A protein surface that mixes nonpolar side chains with charged ones poses a chemical problem: a binder must shield the greasy parts from water without stranding polar groups. Here a nanobody faces such a surface, formed by helices and a strand of a bacterial YafQ family toxin from a type II toxin-antitoxin system. Every structure and binding outcome below is predicted, and none is measured.

Target sequence: MYKIKILKGYKKQYKKLSVDNQMLVDNIVQKLANNERLEEKYQDHKLKGEYKDFRECHIKPDLLLVYQKQENLLILTCVSVGSHSDLFG

Starting nanobody: QVQLQESGGGLVQPGGSLRLSCAASGFVYVVFTLSWVRQAPGEGREWVSRIDSFEGETYYADSVKGRFTIARDNVKNTLYLLMDSLKSDDTAVYYCARGLLDDEDIDDYDYWGQGTQVTVSS

A model of the two together, with the target as the first chain:
């Protein structure tokens, strides 16, 4: 459904993840690219302030995915992935 | 664990056809590319073809355009290379390899199969 893009920062963060965590993240990315609604436990929500164009979801309590959907272009961009401190700290 | 396993190579006459397969496991195919890369005796590795992500965009080296077709079975997680109109210069070991969507160089690919030999000889 959506074309997937990854940013250079995402690529670096992604490569640091374990294979198991990469698979967990990629399962969620696949659902998002298929325009599927995420289960409530993933706490998918819009970010605020300077990040208002981005969304965040919680793959695990300390594994976050930041992404952007551009509905008019059908593009899903993987922006960053990692712990809360990696992303915001 | 990530595994790539090629099969389908063999001996074929010029003008003939082969289908190569690459069984892929241990990853979710969403941010990756799968590529065929070949290496002739005494030569460096030559990128042949690539299929991106789950959208399935395909790319070909000029040397194989119109003769080779890359395809992926999303259910079986199997990559194929359909080779038609084979020439002697196509003789090589063919590898299946995985990279990320933005990897531009085969040196950046992170997992490689063991290779399957294709020999085009009269």
């Amino acid at each position: 459904m959506y074309k997937i893009k990854i940013l250079k920062g995402y690529k670096k963060q992604y490569k640091k993840l374990s294979v198991d965590n990469q698979m967990l993240v990629d399962n969620i990315v696949q659902k998002l690219a298929n325009n599927e609604r995420l289960e409530e436990k993933y706490q998918d929500h819009k970010l605020k302030g300077e990040y208002k164009d981005f969304r965040e979801c919680h793959i695990k309590p300390d594994l976050l995915l930041v992404y952007q959907k551009q509905e008019n272009l059908l593009i899903l961009t993987c922006v960053s992935v990692g712990s809360h401190s990696d992303l915001f700290g | 664990q990530v595994q790539l396993q090629e099969s389908g190579g063999g001996l074929v006459q010029p003008g003939g056809s082969l289908r190569l397969s690459c069984a892929a496991s241990g990853f979710v195919y969403v941010v990756f590319t799968l590529s065929w890369v070949r290496q002739a005796p005494g030569e460096g590795r030559e990128w042949v073809s690539r299929i991106d992500s789950f959208e399935g965009e395909t790319y070909y080296a000029d040397s194989v355009k119109g003769r080779f077709t890359i395809a992926r079975d999303n259910v079986k997680n199997t990559l194929y290379l359909l080779m038609d109109s084979l020439k002697s210069d196509d003789t090589a070991v063919y590898y299946c390899a995985r990279g990320l969507l933005d990897d531009e160089d085969i040196d950046d690919y992170d997992y490689w199969g063991q290779g399957t030999q294709v020999t085009v000889s009269s």

Numbering runs sequentially along each chain and follows no antibody scheme. Each step edits the binding loops (CDR1, CDR2 and CDR3) of the baseline, the best nanobody so far.

What happens with V to P at position 30, F to H at 54 and E to R at 55? The trio falls far behind in the prediction. Before the edits, V30 in CDR1 covers target I4, D26, V29 and Q30, while in CDR2, F54 meets target I4, A33 and N34 and E55 meets target K3. The variant has no reliable placement. Proline may distort its loop, or arginine repel K3, but no single edit can be blamed.

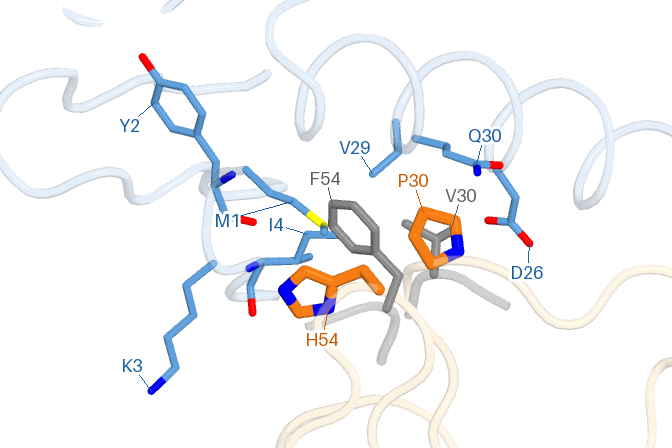
F to H at 54 and V to P at 30 near target I4, D26 and Q30, with old side chains gray, new ones orange and target residues blue. Only one of the repeated predictions is pictured each time, with dashes for its possible hydrogen bonds; some don't hold up in repeat predictions, and the text doesn't count them.

How does E to W at position 55 fare? It underperforms in silico. Where glutamate rests against target K3 alone, tryptophan spreads over M1, Y2 and K3. The extra surface apparently fails to repay the loss of a negative charge beside a lysine.

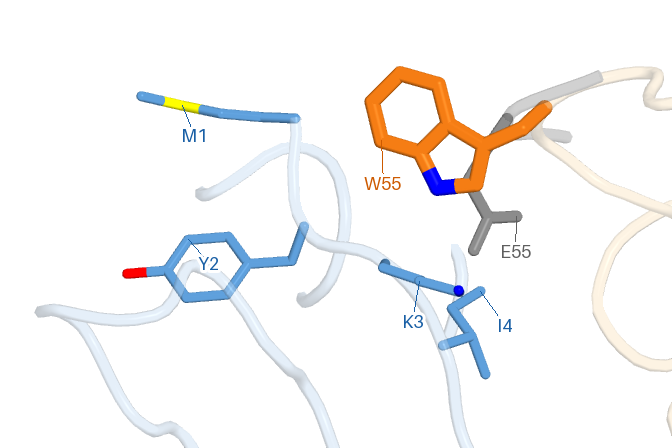
E to W at 55, with target M1, Y2, K3 and I4.

And E to T at position 55? This edit is strongly disfavored by the calculation, which finds no dependable binding arrangement. Both a large and a small neutral replacement trail glutamate, suggesting that its charge suits target K3.

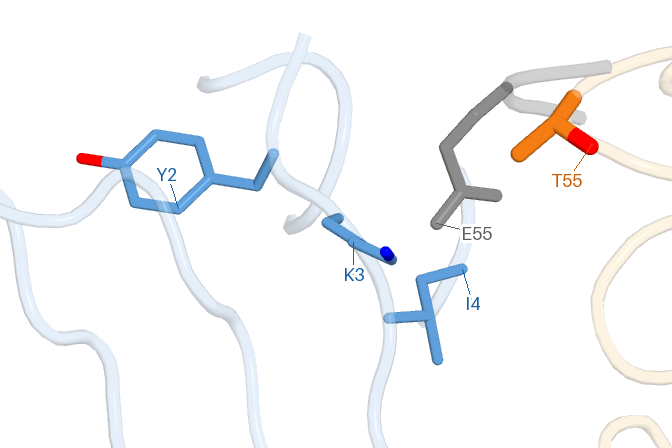
E to T at 55 beside target Y2, K3 and I4.

What does D to W at position 102, in CDR3, do? It underperforms badly in silico. The aspartate touches target I6 and forms a salt bridge with target K11. Tryptophan removes that charge and adds bulk; either could matter, since the variant cannot be placed with confidence.

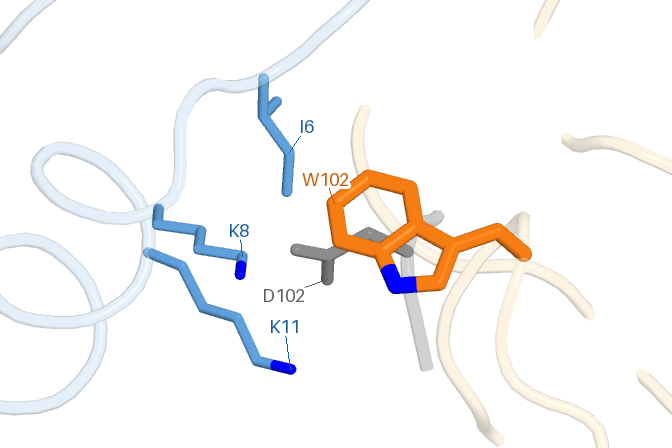
D to W at 102, laid onto the earlier design's pose, near target I6, K8 and K11.

What about V to T at position 31, in CDR1? The variant comes out behind in the prediction, with an uncertain pose. Valine sits against target I6 and Y14. Threonine has nearly the same shape but trades a methyl for a hydroxyl, which is probably costly to bury there.

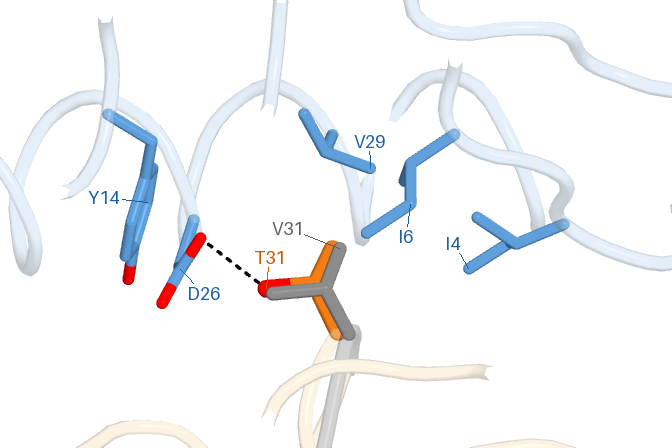
V to T at 31 among target I4, I6, Y14 and V29.

How do F to Y at position 32, E to W at 55 and E to W at 57 work together? The calculation heavily disfavors them. In the baseline, F32 lies against target Y14, E55 meets target K3 and E57 grazes it. No trustworthy complex emerges afterward. Losing E55 is already unfavorable alone, but the share of the other edits is unknown.

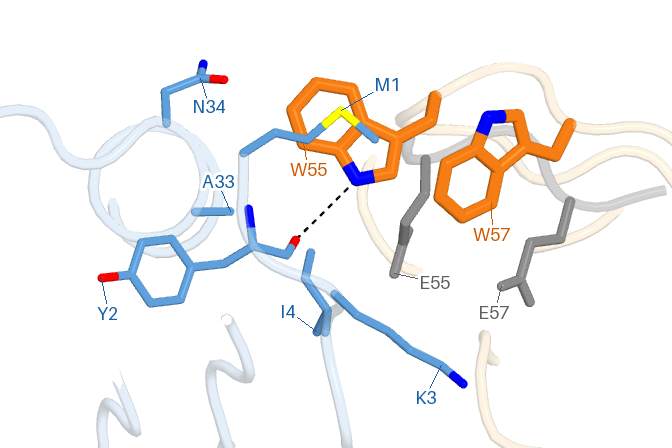
E to W at 55 and 57, with target M1 through I4, A33 and N34.

What follows from three CDR2 edits, D to N at position 52, F to Y at 54 and E to T at 55? This step lands far behind in the prediction, so the starting design remains the baseline. Binder D52 has no stable target contact to lose, and the variant's uncertain pose hides the fate of those at 54 and 55. The threonine edit, strongly disfavored alone, could be explanation enough.

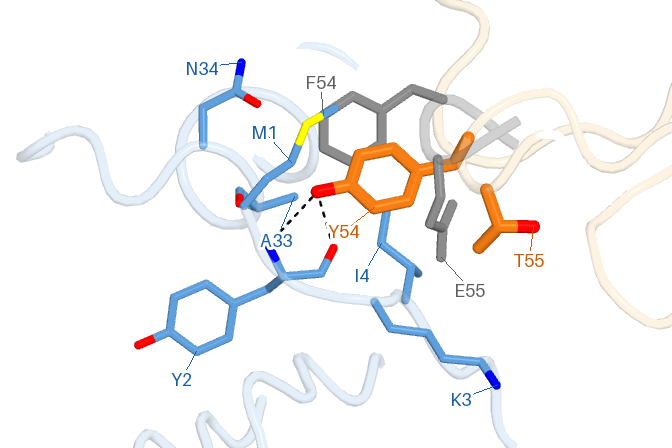
F to Y at 54 and E to T at 55 near target K3, I4, A33 and N34.

What is the effect of L to F at position 100, in CDR3? It outperforms in silico and becomes the baseline. Phenylalanine keeps leucine's contacts with target K11, Y14 and K15 and also reaches I6, which binder L101 gives up. The broader ring plausibly fits the tyrosine and the lysines' hydrocarbon stems well in this setting.

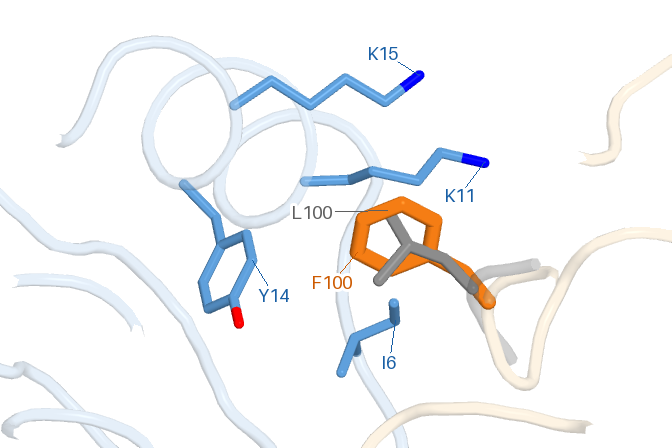
L to F at 100 among target I6, K11, Y14 and K15.

Where do F to H at position 32, F to N at 54 and D to E at 103 lead? They come out ahead in the prediction, and all three carry forward. At 32, packing against target Y14 becomes a hydrogen bond. At 54, broad contact with target M1, Y2, I4, A33 and N34 narrows to K3 and I4, with a hydrogen bond to the I4 backbone.

Meanwhile, binder positions 102 and 103 lose their salt bridges to target K11, and F100 and D102 leave target I6. The new hydrogen bonds may outweigh these losses, though this step isolates no edit.

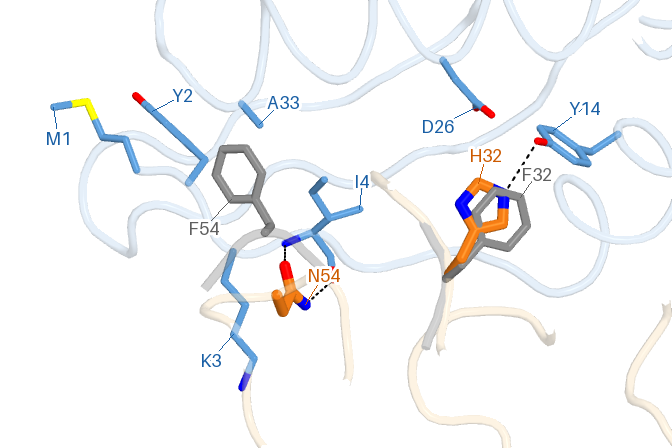
F to N at 54 and F to H at 32, with target K3, I4 and Y14.

How does L to M at position 101 compare? It comes out about level in the prediction, and leucine stays. Both side chains cover target I4 and I6, so a flexible nonpolar residue of similar size seems adequate. Added contacts from binder V28 to target Q30 and from binder F100 to target I6 bring no clear gain.

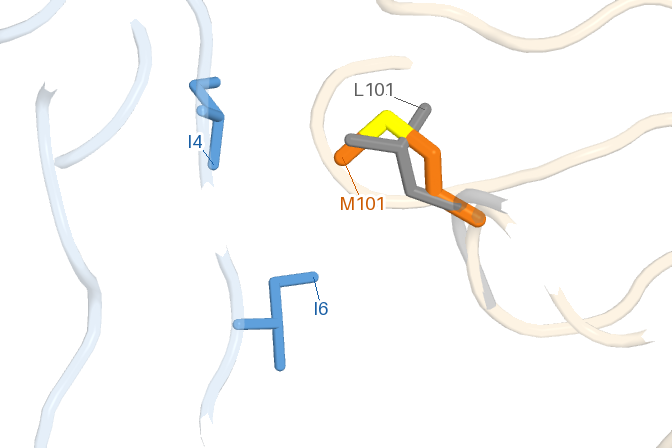
L to M at 101 beside target I4 and I6.

What happens with V to F at position 31? The calculation strongly disfavors it and settles on no convincing pose. Phenylalanine is nonpolar like valine, but probably too large for the space by target I6 and Y14. Taken with threonine, it suggests that both size and polarity are constrained.

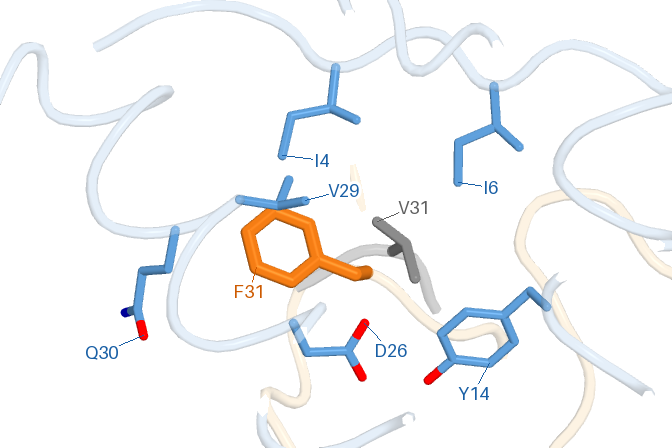
V to F at 31 among target I6, Y14, D26 and V29.

And F to L at position 100, restoring the starting residue? This edit is favored by the calculation and enters the baseline. Leucine keeps target K11, Y14 and K15 and adds I6, which phenylalanine no longer reaches. Binder L101 gains a backbone hydrogen bond to target K11, and binder E103 a salt bridge to target K15. The preference at 100 has reversed since the edits at 32, 54 and 103, perhaps because the loop now sits differently.

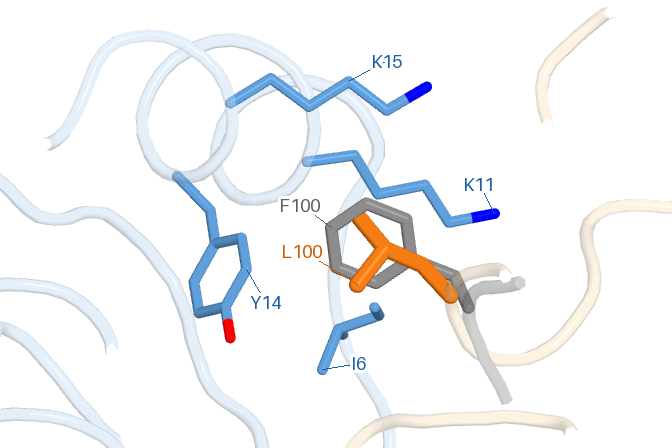
F to L at 100, with target I6, K11, Y14 and K15.

What comes of Y to D at position 29, L to I at 100 and D to L at 102? Together they underperform by a wide margin in silico. Position 29 loses its faint touch on target Q30, and I100 misses target K15. Binder L102 meets target I6 and makes a backbone hydrogen bond to K11, while L101 loses its own. Isoleucine's branching near the backbone may fit poorly, but the three effects cannot be separated.

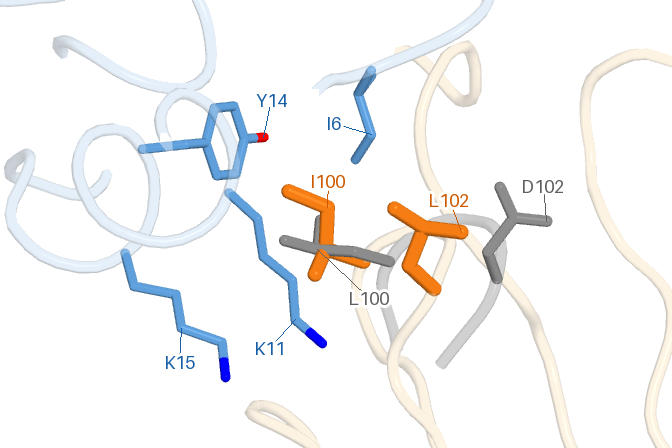
L to I at 100 and D to L at 102 near target I6, K11, Y14 and K15.

How does H to W at position 32 fare? It finishes far behind in the prediction. Tryptophan keeps a hydrogen bond to target Y14 and adds packing against it, so the contacts do not explain the result. Its bulk may be hard to accommodate.

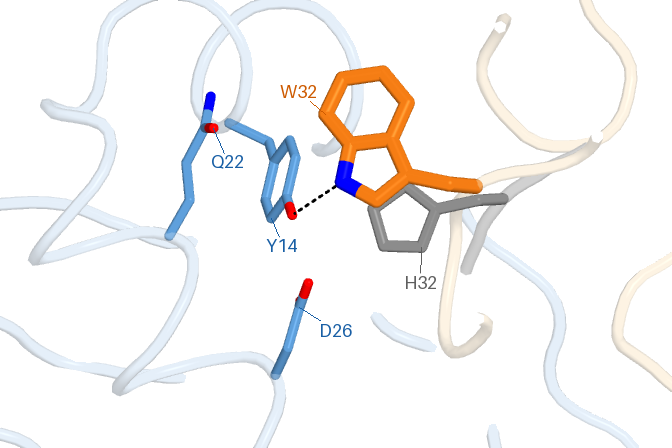
H to W at 32 beside target Y14, Q22 and D26.

What about H to V at position 32? Valine is disfavored by the calculation. Its short side chain cannot hydrogen bond to target Y14 and makes no lasting target contact. A new contact between binder V2 and target V19 apparently does not compensate.

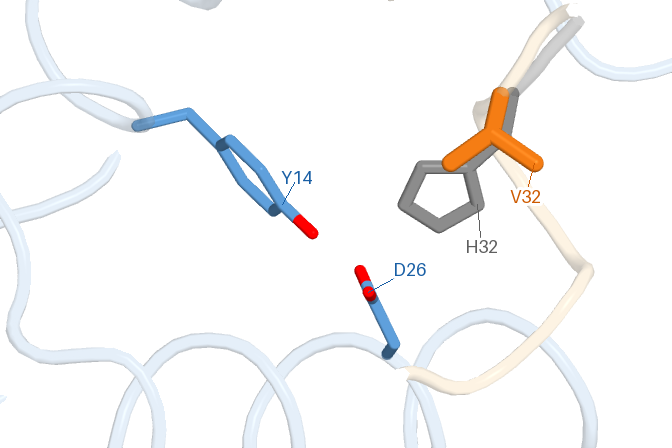
H to V at 32, with target Y14 and D26.

What does L to R at position 101 do? It underperforms in silico. Arginine keeps the backbone hydrogen bond to target K11 and the packing against I4, but loses I6. It also bonds to the I4 backbone, while binder N54 switches from that backbone to target Y2's. The rearranged polar contacts seem a poor exchange for covering both isoleucines.

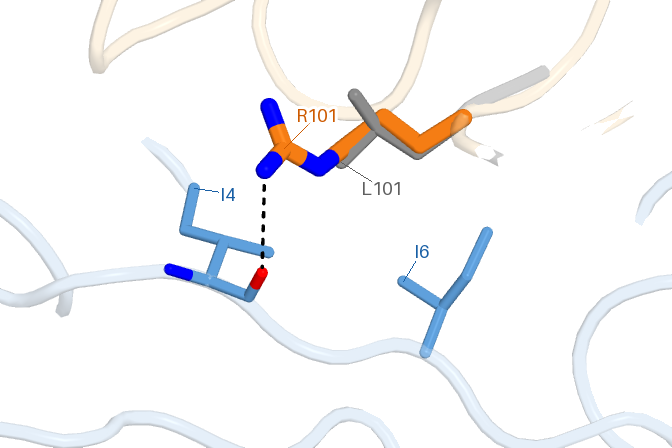
L to R at 101 near target I4 and I6.

And L to T at position 101? The prediction puts it far behind. Threonine only brushes target I4 and I6, and the losses spread: binder V30 leaves target D26, and binder L100 and E103 both lose target K15. Leucine's nonpolar reach may help seat the surrounding loops.

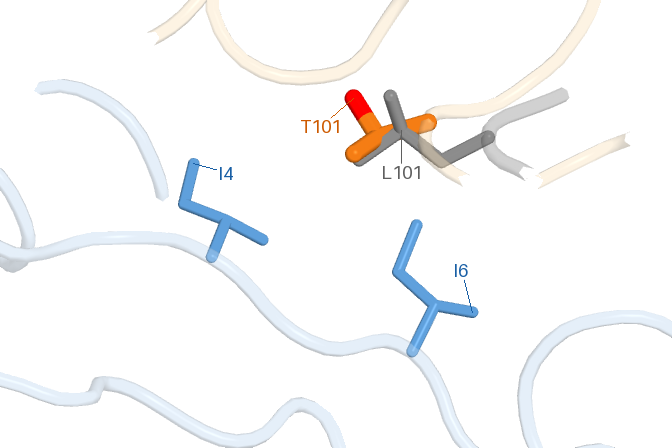
L to T at 101 beside target I4 and I6.

The best design overall carries F to H at 32, F to N at 54 and D to E at 103, with leucine back at 100. It comes out far ahead of the start in the prediction, with a confidently modelled interface.

Final nanobody: QVQLQESGGGLVQPGGSLRLSCAASGFVYVVHTLSWVRQAPGEGREWVSRIDSNEGETYYADSVKGRFTIARDNVKNTLYLLMDSLKSDDTAVYYCARGLLDEEDIDDYDYWGQGTQVTVSS

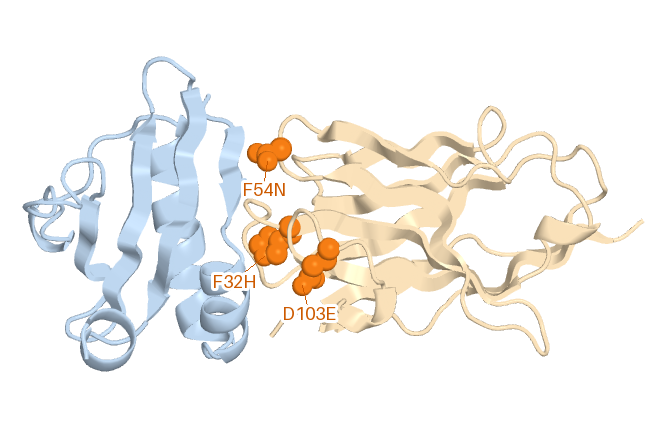
The final complex, with the target pale blue, the binder pale orange and side chains that differ from the start as orange spheres.

Against this target, the predictions favor a closely fitted nonpolar center flanked by polar contacts. In the center, a small V31 meets target I6 and Y14, L100 spans target I6, K11, Y14 and K15, and leucine or a similar residue at 101 covers target I4 and I6. Binder V28 and V30 extend the packing toward target D26 and Q30. Around them, H32 hydrogen bonds to target Y14, N54 to the target I4 backbone, and E103 pairs with target K15, though the last two are never tested alone.

The calculations also favor keeping the acidic residues at 55 and 102, at least in the starting design. They disfavor a hydroxyl or a ring at 31, tryptophan or valine at 32, and a charged or short polar side chain at 101. Extra contact alone does not secure better predicted binding, and the choice at 100 deserves rechecking whenever other interface residues change.